The target was a thioesterase from Bacillales, with the sequence: MFTKQINVRFSECDGLGHVNNTTYYVYMEEARVDLFSLFIPTLDLNEWNLIVASTRCDYLRQVTFAETITVYTWLSRIGSSSMMIEHALQNADGLWVARGQAVMISYDYKDQQATPITADVREILSKHMSAPDGVPDIR

The starting binder was a nanobody, numbered sequentially along its chain: EVQLVESGGGLVQPGRSLTLSCAASGFTVSLRNMGWYRQAPGKQRELVAAILGERIKYADSVKGRFTISRDNAKNSIYLQMNSLRPEDTALYYCAAISLSGGRDIYWGQGTQVTVSS

Structure prediction before any mutation:
């Protein structure tokens, strides 16, 4: 699995000091950058070969400004062209604050078609299929 | 309305330095992916430097000369350009980048950098 620490910014919170629901998707997106680099080592958007087909997020606990969140990312499925990406967000106290998923597709923007995940990338991805202990279920 | 406002461009002699600034406003979600692209006449727009989450990436042609930085409190990014060369002459664009769906890029209007004697 991949791990990413995120510091919550003041601008990411509403007037009550809680992280805006849409911002959790930004945290999950940021946590996927290490995964993106397996497909696009340069991270150059002109070379981009991925599309996100869907995302979801279950909100479990509120998060406030200046908190640190750890995002755990792993794969639950690797298809021919598609992947199910799992996310779990944990606060500094070890409590789960959010649970998410993303469907990602290896994609050729020029031909507008899904492409096979290469054998080299598939081998690396297969090493990231273990969830952290105690992850909440997707509901 | 999303707005990216670049500043700091101008005419500068080779070997000199310039700092570009970009302030972002009007976004409904936090911007964690931002960067600088440039377009010279007759060429395609190319990446110069980007911050993607915690990663910083530079084009090979600017490594060691340019430095990207961010001020999260001001929703701003900067490009310090040292040892400028005539081939750095281009229209420089600030970009806000969303990878949530595909690769959505929100562009500024650009600021011109001209390096000539």
């Amino acid at each position: 699995m991949f791990t990413k620490q995120i510091n919550v910014r003041f601008s990411e919170c509403d007037g009550l000091g809680h992280v805006n629901n849409t911002t959790y998707y930004v945290y999950m997106e940021e946590a996927r950058v290490d995964l993106f680099s397996l497909f696009i080592p340069t991270l150059d958007l002109n070379e981009w070969n991925l599309i996100v087909a869907s995302t979801r997020c279950d909100y479990l606990r509120q998060v406030t400004f200046a908190e640190t969140i750890t995002v755990y990312t792993w794969l639950s499925r690797i298809g021919s062209s598609s992947m199910m990406i799992e996310h779990a967000l944990q606060n500094a106290d070890g409590l789960w604050v959010a649970r998410g998923q993303a469907v990602m597709i290896s994609y050729d923007y020029k031909d507008q078609q899904a492409t096979p995940i290469t054998a080299d990338v598939r081998e690396i991805l297969s090493k990231h299929m273990s969830a952290p202990d105690g992850v909440p279920d997707i509901r | 309305e999303v707005q990216l406002v670049e500043s700091g461009g101008g005419l500068v002699q080779p070997g000199r330095s310039l700092t570009l600034s970009c302030a972002a406003s009007g976004f409904t979600v936090s911007l964690r992916n931002m960067g600088w692209y440039r377009q010279a006449p007759g060429k395609q727009r190319e990446l110069v430097a980007a911050i993607l989450g915690e990663r910083i990436k530079y084009a090979d042609s600017v490594k060691g000369r340019f430095t990207i930085s961010r001020d999260n409190a001001k929703n701003s990014i900067y490009l310090q350009m040292n040892s400028l060369r005539p081939e750095d002459t281009a229209l420089y664009y600030c970009a806000a980048i969303s990878l949530s769906g595909g690769r959505d890029i929100y562009w500024g209007q650009g600021t011109q950098v001209t390096v000539s004697s």

Nothing here was measured at the bench: the structures and all effects on binding are computational predictions.

The first mutant, R103K, had a negative predicted effect. In the starting design, Arg103 of CDR3 lay against the target's Leu45 and Trp48 and hydrogen-bonded to the Leu45 backbone. With lysine there, the nanobody could no longer be placed reliably. Since the charge was conserved, this pose probably depended on the shape or hydrogen bonding of the flat guanidinium group.

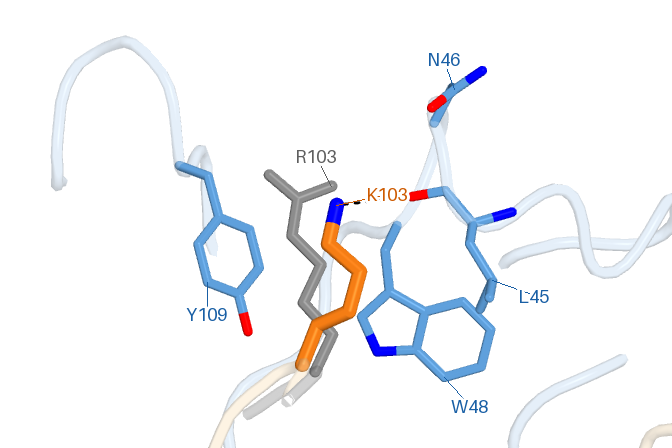
R103K, with the old side chain in gray, the new one in orange, and target residues Leu45, Asn46, Trp48 and Tyr109 in blue. Only one of the repeated predictions is pictured each time, with dashes for its possible hydrogen bonds; the text follows the consensus of the predictions, so the two can differ.

With G101P+R103K, the modelled interface deteriorated relative to the start. Gly101 in CDR3 had made a main-chain hydrogen bond with the target's Val52, and proline, rigid and lacking an amide hydrogen, can disrupt such pairing. No convincing pose emerged, but R103K had done that alone, so the proline's share was unclear.

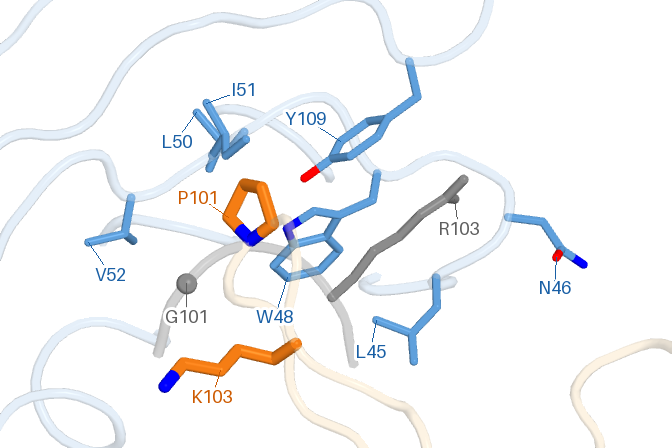
G101P+R103K laid onto the earlier pose, near target residues Leu45, Trp48, Val52 and Tyr109.

S98A+G101F also had a negative predicted effect. The binder's Ser98 had only grazed the target's Glu29, while Gly101 sat close against the strand carrying the target's Val52. A phenyl ring may have been too bulky there, although the mutant's placement was too uncertain to show it.

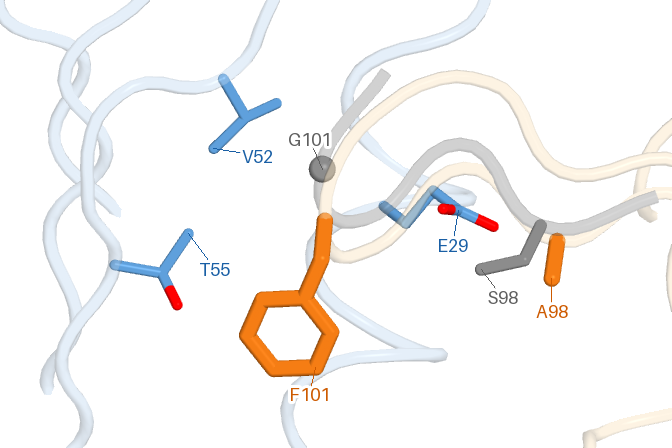
S98A+G101F beside target residues Glu29, Val52 and Thr55.

The modelled interface deteriorated with I97L+G102L. In CDR3, Ile97 had rested on the target's Leu45, and Gly102 had skimmed its Trp48, Ile51 and Tyr109. The mutant found no dependable binding mode, leaving no new contacts from which to apportion the loss.

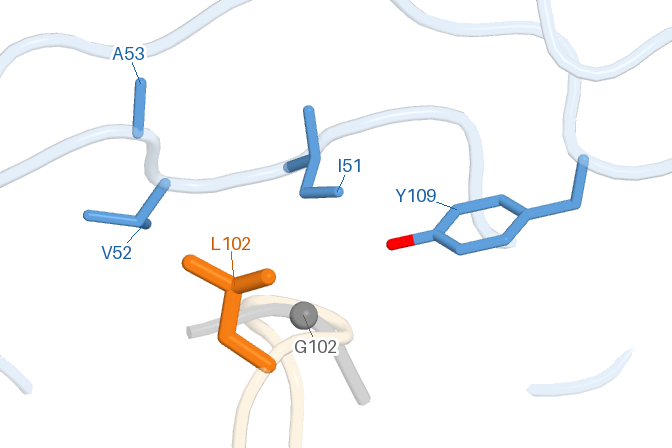
G102L laid onto the earlier pose, with target residues Ile51, Val52, Ala53 and Tyr109.

For E54A+L99Y, the predicted effect was negative. Removing Glu54 from CDR2 should have relieved repulsion from the target's Glu30, but the other edit put a larger, more polar ring where the binder's Leu99 had nestled among target residues Glu29, Phe36 and Trp48. That cost may have dominated, though no trustworthy pose was available to check.

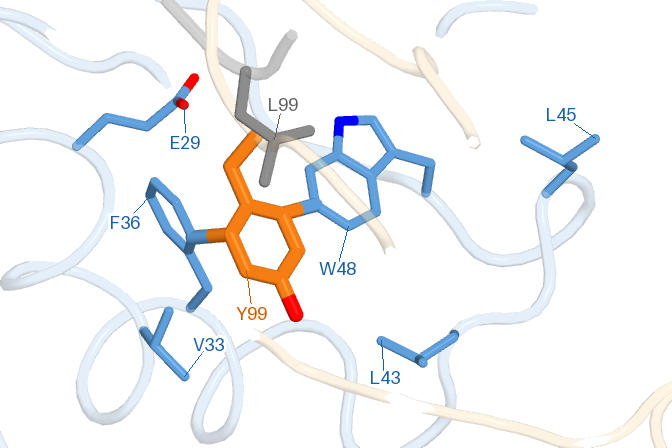
L99Y among target residues Glu29, Val33, Phe36, Leu43, Leu45 and Trp48.

G53K+I105V made the modelled interface deteriorate, so the starting design remained the running best. Gly53 in CDR2 had lain at the edge of the target's Glu30, and Ile105 in CDR3 had touched its Leu45. Lysine offered a complementary charge and valine a shorter reach, but the complex was too poorly defined to reveal what either did.

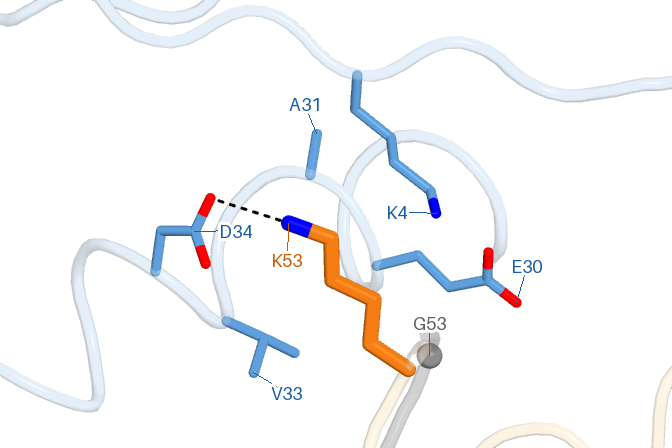
G53K near target residues Lys4, Glu30, Val33 and Asp34.

With N33L+R55H, the modelled interface improved greatly, and this mutant became the running best. Asn33 in CDR1 had hydrogen-bonded to the target's Glu29, whereas leucine settled against its Leu43, Leu45 and Trp48, a hydrophobic patch well suited to an aliphatic side chain. In CDR2, Arg55 had touched the target's Val33 and formed a salt bridge with Asp34; histidine instead hydrogen-bonded to Asp34 and Ser37.

The whole pose shifted. The binder's Leu31 reached target residues Val26 and Glu30, and framework Tyr37 gained a hydrogen bond to the target's Asp44. The binder's Arg32 lost its bond to the target's Asn7 backbone but also escaped the like charge of its Arg9. The gain could not be divided between the edits.

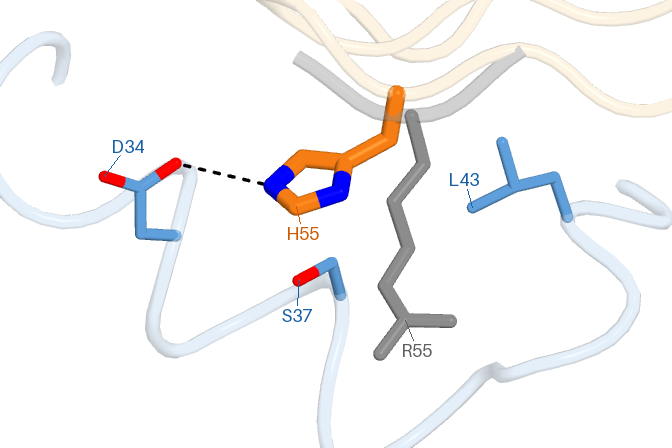
R55H, with the old binder laid onto the new pose, beside target residues Asp34, Ser37 and Leu43.

On this new background, I97P had a negative predicted effect. The binder's Ile97 had spanned the target's Leu45 and Trp48, but proline reached only Leu45, and the hydrogen bond from binder His55 to target Ser37 disappeared too. Proline probably left the tryptophan less covered, and may have strained the base of CDR3.

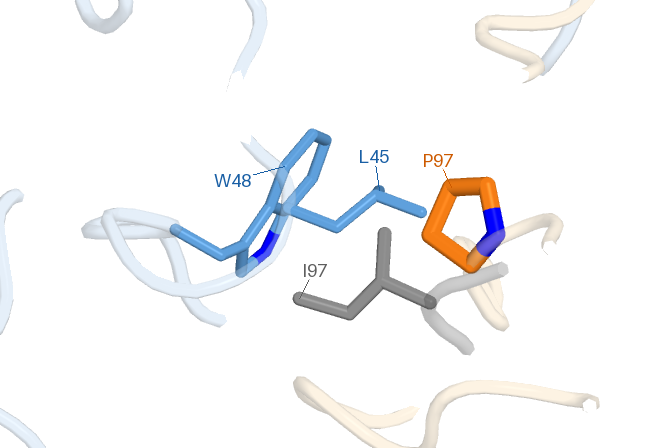
I97P next to target residues Leu45 and Trp48.

R103A left the modelled interface essentially unchanged and was not kept. In the shifted pose, the binder's Arg103 had hydrogen-bonded to the target's Asn46 backbone and leaned on its Trp48 and Tyr109; alanine retained only the Tyr109 contact. An arginine that even lysine could not replace in the starting design now seemed dispensable, perhaps because other contacts held the nanobody in place.

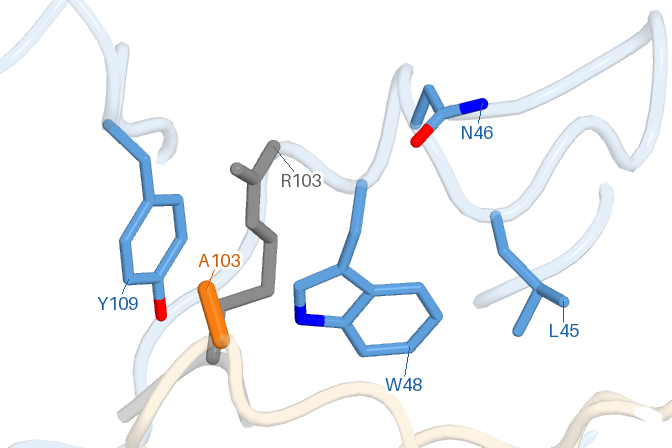
R103A with target residues Leu45, Asn46, Trp48 and Tyr109.

The predicted effect of I97L+S100F was positive, and both CDR3 edits were carried forward. Leu97 kept the contact with the target's Trp48 but not with Leu45. Ser100 had merely brushed the target's Glu29, and Phe100 found no consistent partner, while the binder's Leu31 parted from the target's Val26. These contacts did not explain the gain.

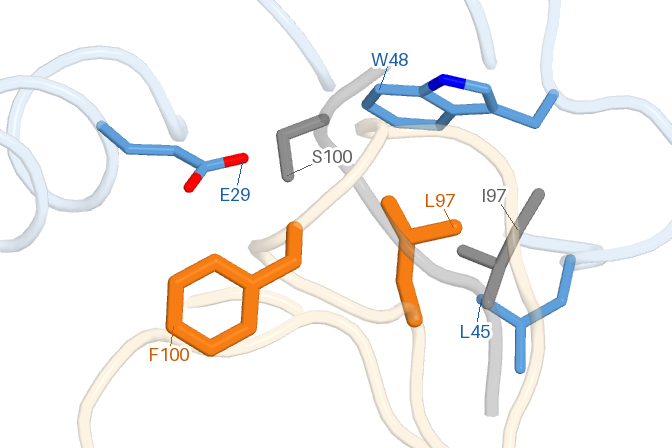
I97L+S100F near target residues Glu29, Leu45 and Trp48.

L97P+R103K caused the modelled interface to deteriorate sharply. Both binder positions let go of the target's Trp48: Pro97 touched Leu45 instead, and Lys103 kept only Tyr109. The binder's His55 again lost its bond to target Ser37, while Ile105 picked up the target's Asn46. Since proline at 97 had already hurt alone, and alanine at 103 had been tolerated after the pose shift, the proline was the likelier cause.

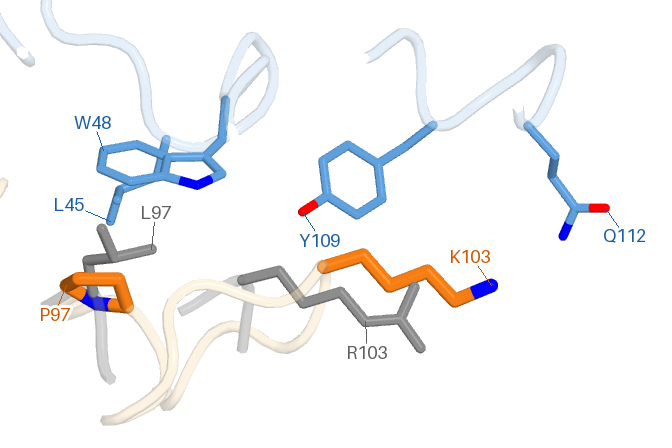
L97P+R103K beside target residues Leu45, Trp48, Tyr109 and Gln112.

A strongly negative predicted effect followed from L52I+A95L. Leu52 in CDR2 had fitted among the target's Val33, Phe36, Ser37 and Leu43, but isoleucine, which branches closer to the backbone, reached only Val33 and Leu43. In CDR3, Leu95 pressed on the target's Leu45, which alanine had hardly reached, and the binder's Leu33 lost its own contact there. Poorer fit at 52, crowding from 95, or both could have been responsible.

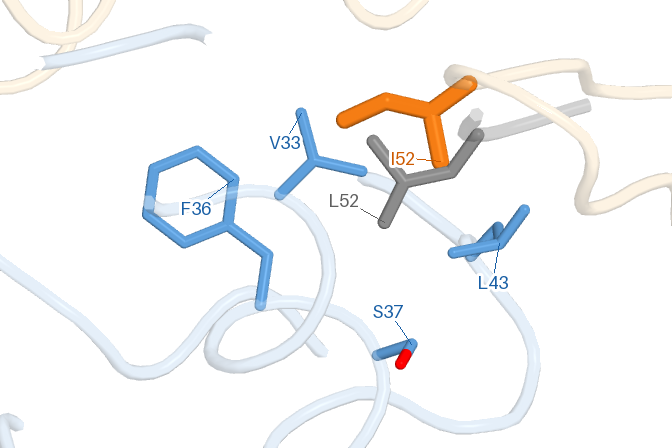
L52I among target residues Val33, Phe36, Ser37 and Leu43.

L31I was neutral in its predicted effect, and the running best stood. Leu31 in CDR1 had rested against the target's Glu30, whereas isoleucine made no lasting contact. That meeting of a hydrocarbon side chain with an acidic residue apparently contributed little.

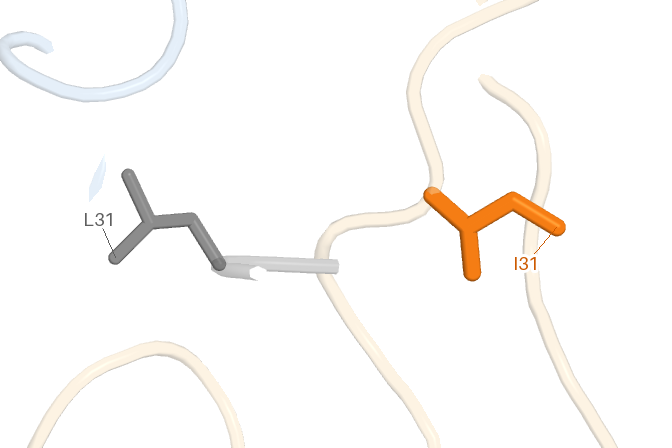
L31I, with the old binder laid onto the new pose and no target residue near enough to be drawn.

The modelled interface deteriorated markedly with L31T+H55R. The binder's Thr31 touched the target's Glu29 as well as Glu30, and the restored Arg55 kept histidine's interactions with target Ser37 but not its hydrogen bond to Asp34. The target's Glu29 also gained a salt bridge with binder Arg32 and lost contact with binder Leu99. The tolerance of isoleucine at 31 pointed toward position 55 and the missing Asp34 bond, though polar threonine may have had its own cost.

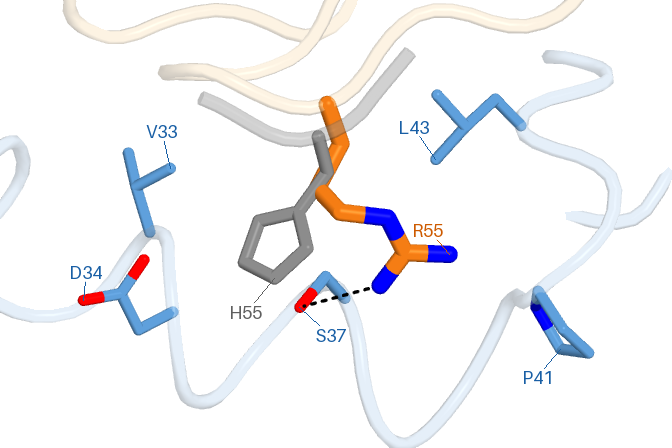
H55R near target residues Val33, Asp34, Ser37, Pro41 and Leu43.

G102P+I105V had a negative predicted effect. The binder's Gly102 had lightly touched target residues Trp48, Leu50 and Tyr109, and proline held no persistent contact; Val105 met the target's Leu45 as isoleucine had. Such small differences hardly accounted for the result, although proline may have restricted the conformation of CDR3.

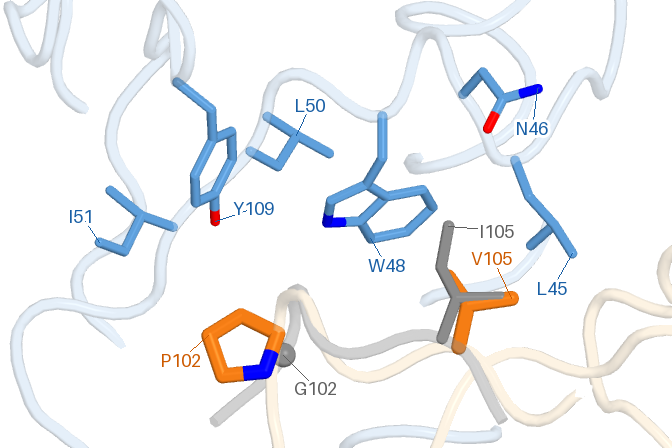
G102P+I105V with target residues Leu45, Trp48, Leu50 and Tyr109.

With L33V alone, the modelled interface deteriorated severely. The binder's Leu33 had bridged the target's Leu43, Leu45 and Trp48, but the shorter valine reached only Trp48, and binder Leu31 also slipped off target Glu30. Hydrophobicity alone was evidently insufficient at this position, which seemed to need leucine's reach across the patch.

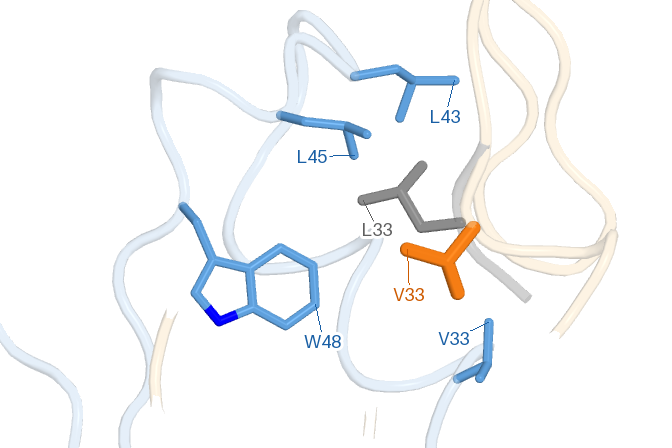
L33V facing target residues Val33, Leu43, Leu45 and Trp48.

G102Y improved the modelled interface and joined the running best. Where glycine had made only glancing contacts, tyrosine lay against the target's Ile51. Its CDR3 neighbours engaged as well: Phe100 now met the target's Phe36 and Trp48, and Gly101 regained the main-chain hydrogen bond with target Val52. The ring plausibly steadied the loop along that strand, outweighing the loss of the binder's His55 bond to target Ser37 and of its Leu99 contact with target Glu29.

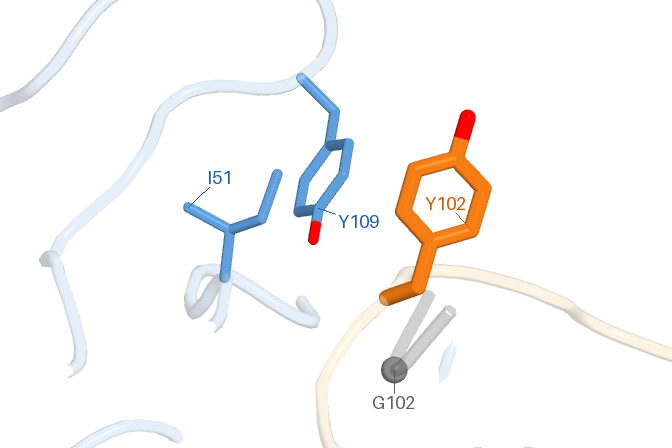
G102Y beside target residues Ile51 and Tyr109.

G101S made no appreciable difference to the modelled interface and was not adopted. Serine preserved the main-chain bond to the target's Val52, added side-on contact with it, and hydrogen-bonded through its backbone to target Glu29. The binder's Arg103 gained a bond to the target's Asn46 backbone, while Leu97 lost a contact it had by then made with target Leu45. A small side chain evidently fitted, but brought no net benefit.

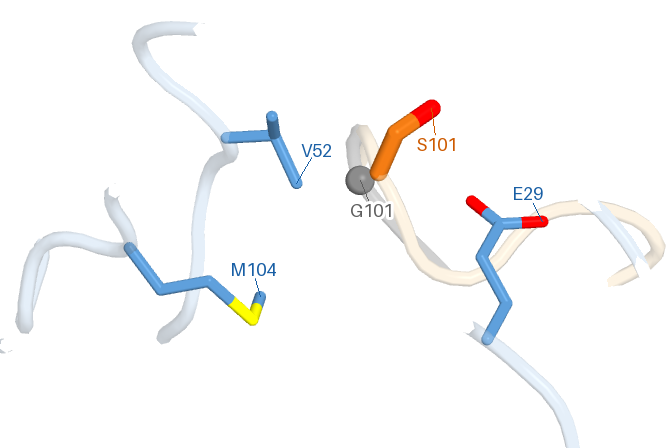
G101S near target residues Glu29, Val52 and Met104.

The best design overall carried N33L+R55H+I97L+S100F+G102Y. Its interface was confidently predicted and greatly improved over the start, and its sequence was: EVQLVESGGGLVQPGRSLTLSCAASGFTVSLRLMGWYRQAPGKQRELVAAILGEHIKYADSVKGRFTISRDNAKNSIYLQMNSLRPEDTALYYCAALSLFGYRDIYWGQGTQVTVSS

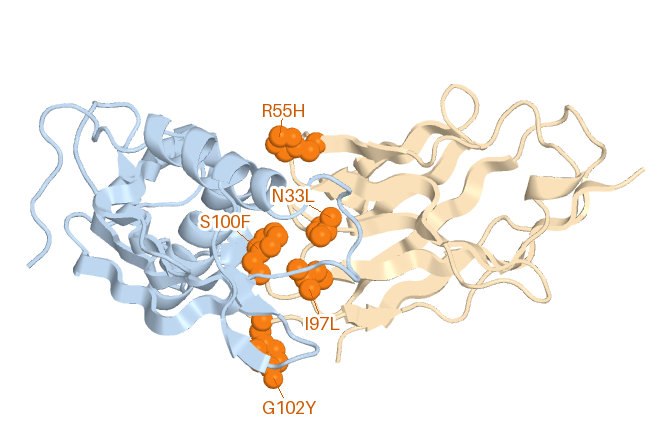
The whole final complex, with the target in pale blue, the binder in pale orange and the side chains that differ from the start as orange spheres.

Taken together, the predictions favored a binder that covered the target's hydrophobic Leu43, Leu45 and Trp48, along with nearby Val33 and Phe36, using closely fitted side chains. Leucine at binder position 33 had the clearest support, with Leu52 and an aliphatic residue at 97 completing the cover. In CDR3, they favored tyrosine at 102 against the target's Ile51, accompanied by Phe100 against its Phe36 and Trp48, and glycine or serine at 101 to pair with the Val52 backbone. Polar contacts came from binder His55 to target Asp34 and from framework Tyr37 to target Asp44, though Tyr37 was never varied. Binder positions 31 and 103 tolerated isoleucine and alanine, respectively, once the pose had shifted.

The predictions disfavored shortening the binder's Leu33 and placing proline at 97. With less certainty, because the edits came in pairs, they also argued against proline at 101 or 102, a bulky ring at 99 or 101, isoleucine at 52, extra bulk at 95 and a return to arginine at 55.